Scientist: The target is a bacterial DUF1902 domain-containing protein. Its site combines a helical surface of charged and hydrophobic side chains with strands bearing acidic ones.

The target sequence is: MSAMQKPLLIRVEWDEEAAVWSADSDDIPGLATEASTVDDLTDKLKQMIPELLVLNGIHLAGDIAYEILIRRFDSISAHAA

The starting nanobody is: QVQLVESGGGLVQAGASLRLSCAASGSISSLIILAMGWYRQAPGKQRELVAAINIADRSTNYADSVKGRFTISRDRAKNMVYLQMNSLKPEDTAVYYCNFKFFGSAEKYDSWGQGTQVTVSS

Folding the sequences together gives this model.
Amino acid sequence: MSAMQKPLLIRVEWDEEAAVWSADSDDIPGLATEASTVDDLTDKLKQMIPELLVLNGIHLAGDIAYEILIRRFDSISAHAA
Amino acid sequence: QVQLVESGGGLVQAGASLRLSCAASGSISSLIILAMGWYRQAPGKQRELVAAINIADRSTNYADSVKGRFTISRDRAKNMVYLQMNSLKPEDTAVYYCNFKFFGSAEKYDSWGQGTQVTVSS
């Protein structure tokens, strides 16, 4: 609890051309993965985060707190029917 | 279990083009893919890397002998990988294999398929 300063930030974006959700993080070097659904993506993140932290020599006491920030850019016509 | 199936090979004349495809049988949507690549093996030679994609940064790597002629690409949603082979030469004759590298406990599924034969006549 007290050893954690802030949650690790995971950015998640929809890639319209590829039709996948993609994830990356400046806080976790090497984190990059994708999936067709957010549920599948978060399942992958839960597997990757602890192993990548160990591989990067990042040692956290206790639970690993992380935050997922999801962004989907879209637009809608002002002149709808 | 994951099985990789290569297709698109054949017999062509020098200068022709071929497009190879690689699909996985079984469900791989829950598996974490780190890399996808194409390798080839000519009779009596060791298997060599032709082209690879690193998934994390989308960078590509090519053998010097194929740079400018071959292009690796993938369908990210379907987890398929392709190899566009242009300006084919007799020395490109080989069995071509795809291979996926998986993360963590899925590393046990790192395997090779049967391959697809590419034969380039002079």

Colleague: All structures and binding effects here are computed, with nothing measured experimentally. Numbering is sequential along each chain, without an antibody scheme. Swapped residues are always the binder's, and their contact partners the target's.

Scientist: In CDR1, Ile32 rests against target Lys44, Gln47 and Met48. What does p.Ile32Tyr do?

Colleague: It is computed to be unfavorable. No reliable pose emerges, perhaps because the ring is too bulky here.

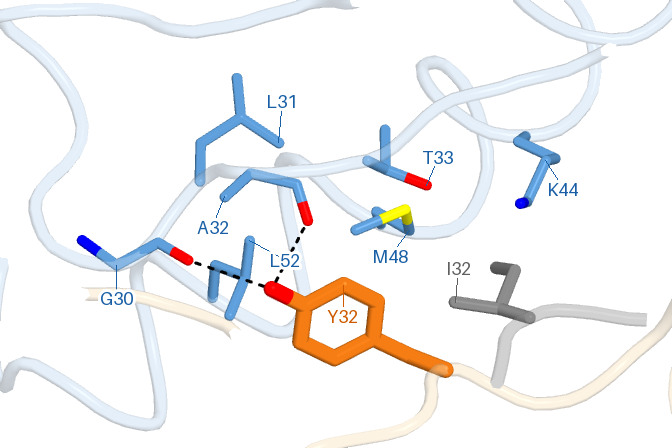
Swap p.Ile32Tyr, old side chain gray and new orange, with target residues including Lys44, Met48 and Leu52 in blue. Only one of the repeated predictions is pictured each time, with dashes for its possible hydrogen bonds; some don't hold up in repeat predictions, and the text doesn't count them.

Scientist: What about p.Ile32Val with p.Leu31Lys, where Leu31 grazes Lys44?

Colleague: The pair is computed to be unfavorable, with uncertain placement. The new lysine might repel Lys44, but neither swap is isolated.

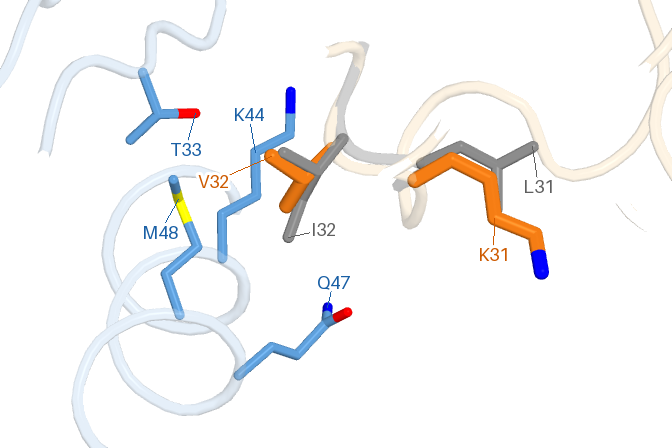
Swaps p.Ile32Val and p.Leu31Lys near target Lys44, Gln47 and Met48.

Scientist: In CDR3, Phe103 lies against Met48, Glu51 and Leu52. And p.Phe103Tyr?

Colleague: That variant is computed to be unfavorable and lacks a dependable pose. A hydroxyl may suit this largely hydrophobic patch poorly.

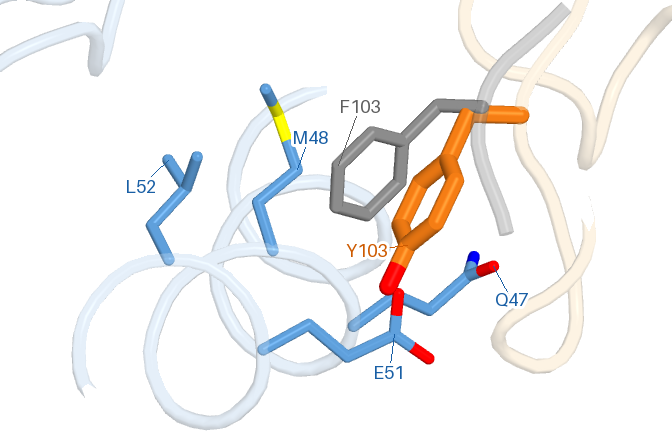
Swap p.Phe103Tyr, overlaid on the parent pose, near target Met48, Glu51 and Leu52.

Scientist: Suppose p.Phe103Leu accompanies p.Lys101Glu, at a CDR3 position without steady contact?

Colleague: The result is computed to be strongly unfavorable, with no clear pose. Ring loss or charge reversal could be responsible.

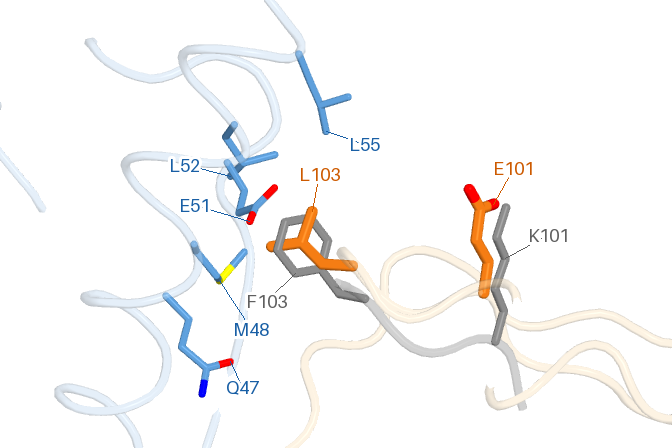
Swaps p.Phe103Leu and p.Lys101Glu with target Met48, Glu51 and Leu52.

Scientist: Ser29 has a backbone hydrogen bond with Lys44, while CDR2's Arg58 has no regular partner. How about p.Ser29Lys, p.Leu31Asp, p.Arg58Tyr and p.Phe103Arg?

Colleague: This set is computed to be strongly unfavorable, leaving placement unresolved. Putting charge against target Met48 and Leu52 is one possible cause.

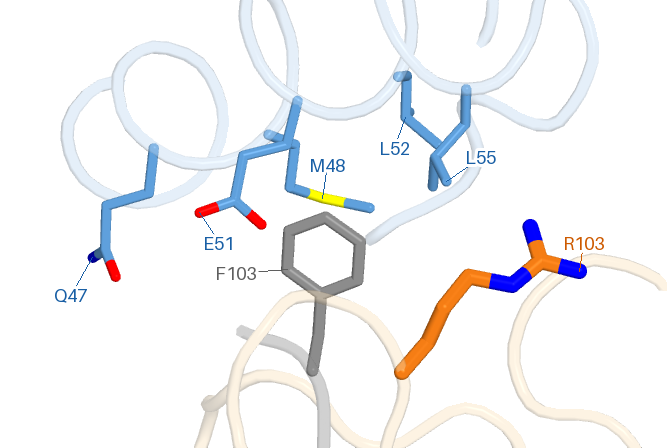
Swap p.Phe103Arg, overlaid on the parent pose, near target Met48, Glu51 and Leu52.

Scientist: Ser30 brushes Lys44 and Gln47, and CDR3's Ser105 has no lasting contact. What of p.Ser30His with p.Ser105Met?

Colleague: Together they are computed to be favorable, and both enter the parent sequence. His30 still only brushes those residues and Met105 finds no steady partner, so contacts don't explain the gain.

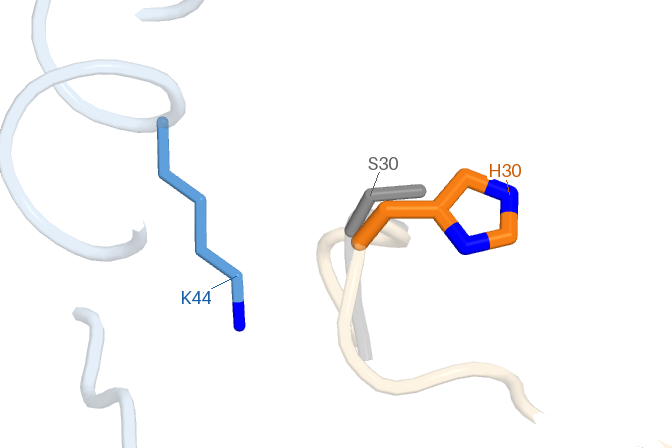
Swap p.Ser30His beside target Lys44.

Scientist: And p.Ser29Ile, at the serine with the backbone bond to Lys44?

Colleague: Against the new parent sequence, it is computed to be unfavorable. The pose is uncertain; a branched side chain may disturb this loop arrangement.

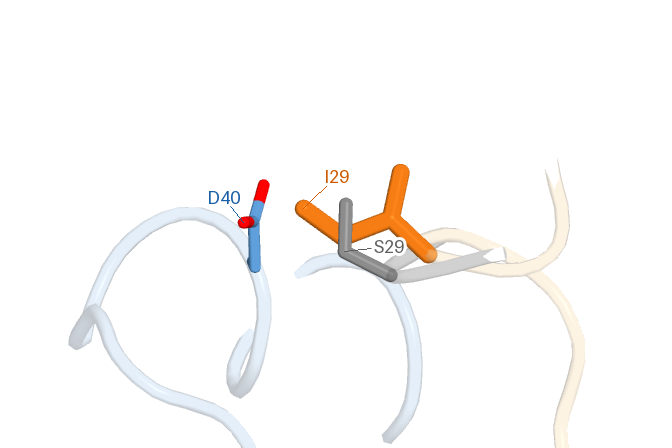
Swap p.Ser29Ile near target Asp40.

Scientist: Leu31 now has a backbone hydrogen bond with Lys44, and Ile32 still meets Lys44, Gln47 and Met48. CDR3's Ala106 and Lys108 lack steady partners. What follows from p.Leu31Pro, p.Ile32Val, p.Ala106Gly and p.Lys108Pro?

Colleague: The combination is computed to be favorable and becomes the parent sequence. The pose shifts: Pro31 grazes Met48, Val32 sits against Met48 and Leu52, and Gly106 makes a backbone hydrogen bond with Glu51, while Pro108 stays unengaged. Binder His30 settles against Lys44 and Gln47, gaining a backbone bond with the latter. The binder gives up Ser29's bond to Lys44, Arg76's contact with Ala18 and Phe103's with Met48.

Proline restricts a backbone and glycine frees it, so the loops may adopt a better fit. No single swap earns the credit, and valine's earlier showing suggests that context matters.

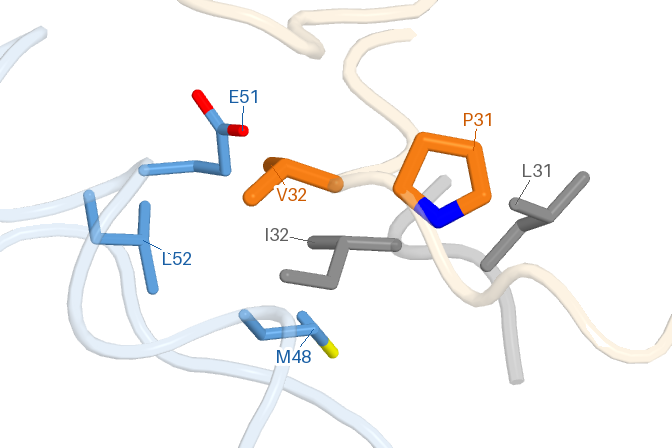
Swaps p.Ile32Val and p.Leu31Pro, with the old binder overlaid on the new pose, near target Met48, Glu51 and Leu52.

Scientist: CDR3's Phe102 makes no consistent target contact. Does p.Phe102Leu matter?

Colleague: It is computed to be favorable and joins the parent sequence. Leu102 has no steady partner either, so the contacts offer no explanation. An effect on loop shape is possible.

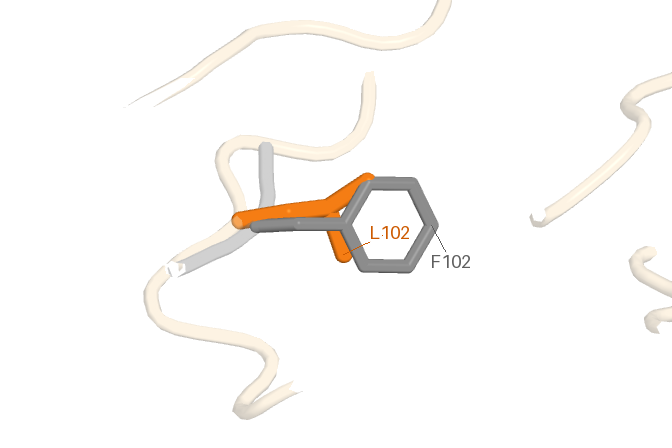
Swap p.Phe102Leu, with no target residue close enough to draw.

Scientist: Val32 sits against Met48 and Leu52. How does p.Val32Tyr fare?

Colleague: Tyrosine is computed to be strongly unfavorable, without a trustworthy pose. It loses to both isoleucine and valine, suggesting limited room.

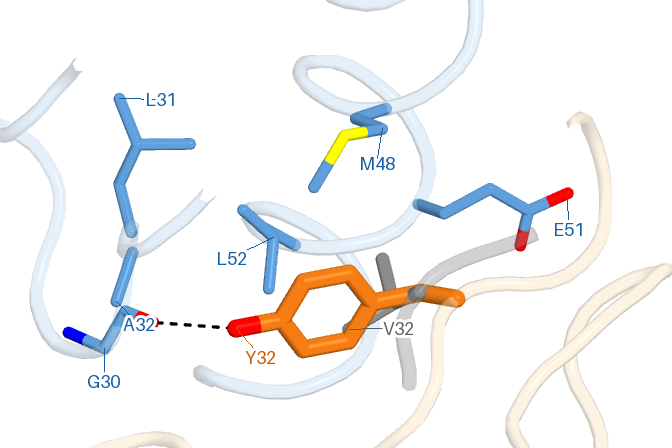
Swap p.Val32Tyr near target Met48, Glu51 and Leu52.

Scientist: Phe103 now covers Glu51, Val54 and Leu55. What about p.Phe103Leu alone?

Colleague: By itself it is computed to be strongly unfavorable, and placement becomes unclear. Hydrophobicity alone seems insufficient; the flat ring probably fits this helical surface better.

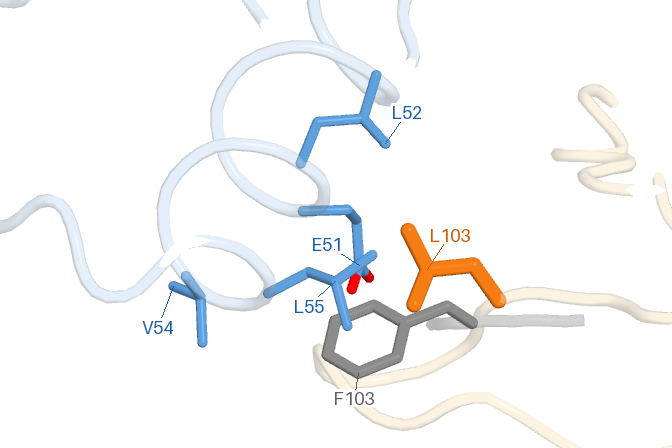
Swap p.Phe103Leu near target Glu51, Val54 and Leu55.

Scientist: Ser29 now skims Gln47, Arg58 skims Ser22, and Gly106 bonds with Glu51. What happens with p.Ser29Gly, p.Arg58Thr, p.Phe103Trp and p.Gly106Asn?

Colleague: That variant is computed to be strongly unfavorable, with no settled pose. Tryptophan may be oversized, or asparagine may disrupt a turn that glycine allows, but the effects can't be separated.

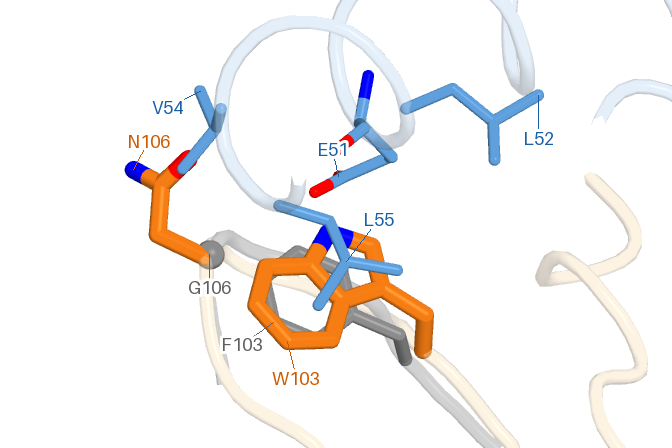
Swaps p.Phe103Trp and p.Gly106Asn, overlaid on the parent pose, near target Glu51, Val54 and Leu55.

Scientist: Take p.Ser29Ile, beside Gln47, with p.Asn54Asp, at a CDR2 position lacking steady contact. What changes?

Colleague: The pair is computed to be about neutral, so the parent sequence stays. Ile29 skims Gln47 and Asp54 remains unengaged. Position 29 may be more tolerant now that its bond to Lys44 is gone.

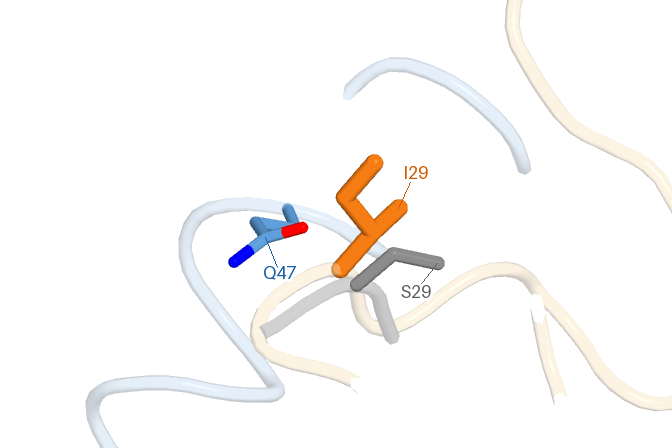
Swap p.Ser29Ile beside target Gln47.

Scientist: His30 leans on Lys44 and Gln47, and Met105 now has a backbone hydrogen bond with Glu51. What about p.His30Ser, p.Val32Ile, p.Phe103Tyr and p.Met105Ser?

Colleague: Their joint effect is computed to be strongly unfavorable. Ser30 merely grazes Gln47, losing the backbone bond and the Lys44 contact, and Tyr103 keeps Glu51 and Leu55 but loses Val54. Ile32 meets Met48, Glu51 and Leu52, while Ser105 retains the backbone bond. The losses at 30 and 103 are plausible causes.

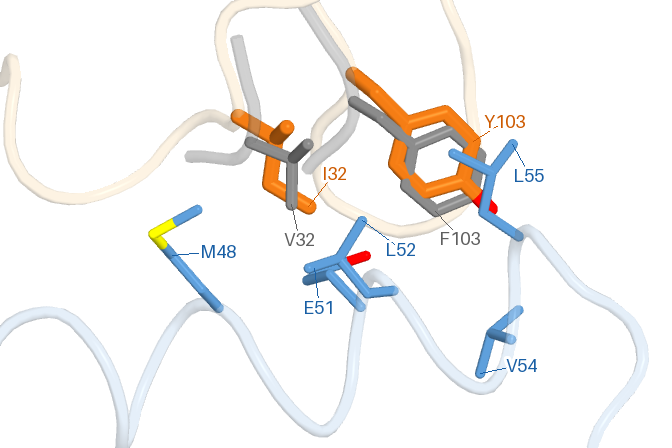
Swaps p.Val32Ile and p.Phe103Tyr near target Met48, Glu51, Leu52, Val54 and Leu55.

Scientist: CDR3's Gly104 lightly contacts Glu51. And p.Gly104Arg?

Colleague: It is computed to be unfavorable. Arginine also only grazes Glu51, forming no salt bridge, so it may sacrifice glycine's flexibility for nothing.

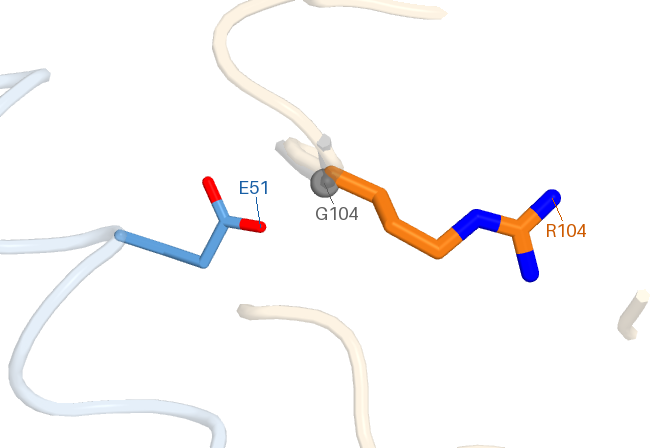
Swap p.Gly104Arg beside target Glu51.

Scientist: CDR2's Ala56 rests on target Gly30. How does p.Ala56Tyr do with p.His30Trp, p.Val32Met and p.Met105Lys, at positions contacting the helical surface?

Colleague: This combination is computed to be strongly unfavorable and yields no convincing pose. Enlarging several contact residues may overcrowd the interface.

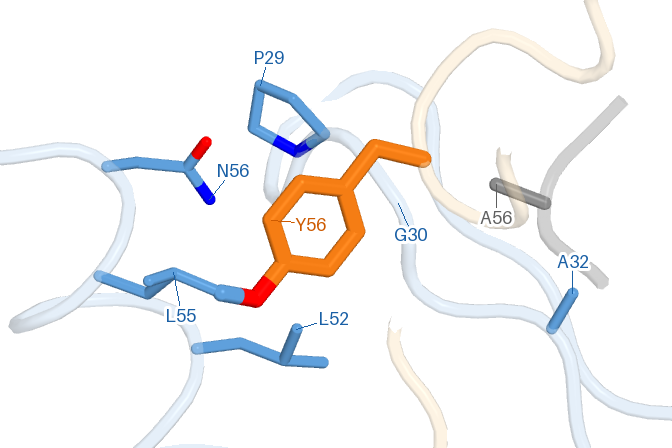
Swap p.Ala56Tyr near target Pro29, Gly30 and Ala32.

Scientist: What about p.Phe103Ile and p.Met105Ile, where both old residues contact Glu51?

Colleague: They are computed to be strongly unfavorable, with placement in doubt. Losing the ring probably hurts, though branching at 105 could contribute.

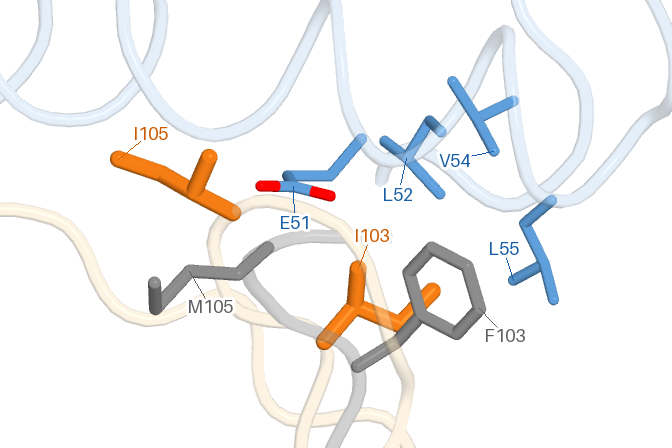
Swaps p.Phe103Ile and p.Met105Ile, overlaid on the parent pose, near target Glu51, Val54 and Leu55.

Scientist: And p.Phe103Ile with p.His30Ser, replacing the ring on Val54 and Leu55 and the one on Lys44 and Gln47?

Colleague: The variant is computed to be strongly unfavorable. No reliable pose appears, possibly because both CDR1 and CDR3 lose an anchor.

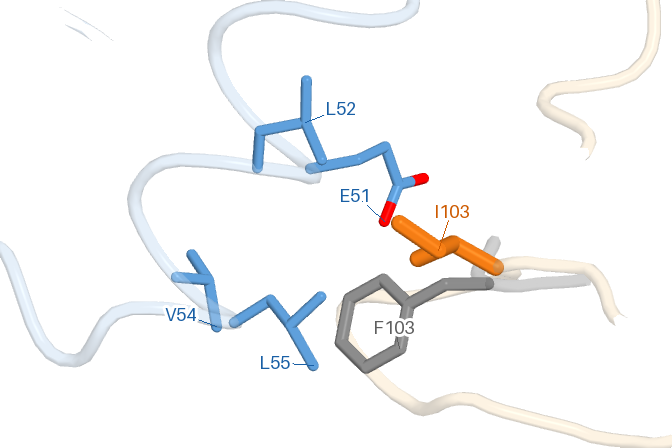
Swap p.Phe103Ile near target Glu51, Val54 and Leu55.

Scientist: Which design is best overall?

Colleague: The one carrying p.Ser30His, p.Leu31Pro, p.Ile32Val, p.Phe102Leu, p.Ser105Met, p.Ala106Gly and p.Lys108Pro. It is computed to be far more favorable than the start, with moderate confidence in its predicted interface.

Its sequence is: QVQLVESGGGLVQAGASLRLSCAASGSISHPVILAMGWYRQAPGKQRELVAAINIADRSTNYADSVKGRFTISRDRAKNMVYLQMNSLKPEDTAVYYCNFKLFGMGEPYDSWGQGTQVTVSS

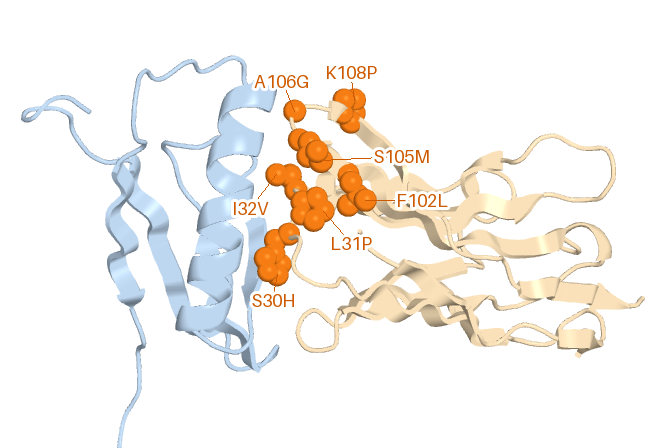
The final complex, target pale blue and binder pale orange, with side chains that differ from the start as orange spheres.

Scientist: So what does this target want from a binder?

Colleague: The predictions favor phenylalanine at binder position 103 against target Glu51, Val54 and Leu55, a compact hydrophobic residue at 32 against Met48 and Leu52, and histidine at 30 against Lys44 and Gln47. Loop shape appears important too: backbone hydrogen bonds link binder Ile28 and His30 to Gln47, and Met105 and Gly106 to Glu51. Leucine is preferred to phenylalanine at 102, despite making no steady contact.

The binder's small Ala56 rests on target Gly30. Its framework Arg74 and Arg76 form salt bridges with target Glu34, and Arg76 also pairs with Asp15 and hydrogen-bonds to Ser22, although no variant tests these arginines. The predictions argue against replacing Phe103, placing tyrosine at 32 or arginine at 104, and enlarging several contact residues at once.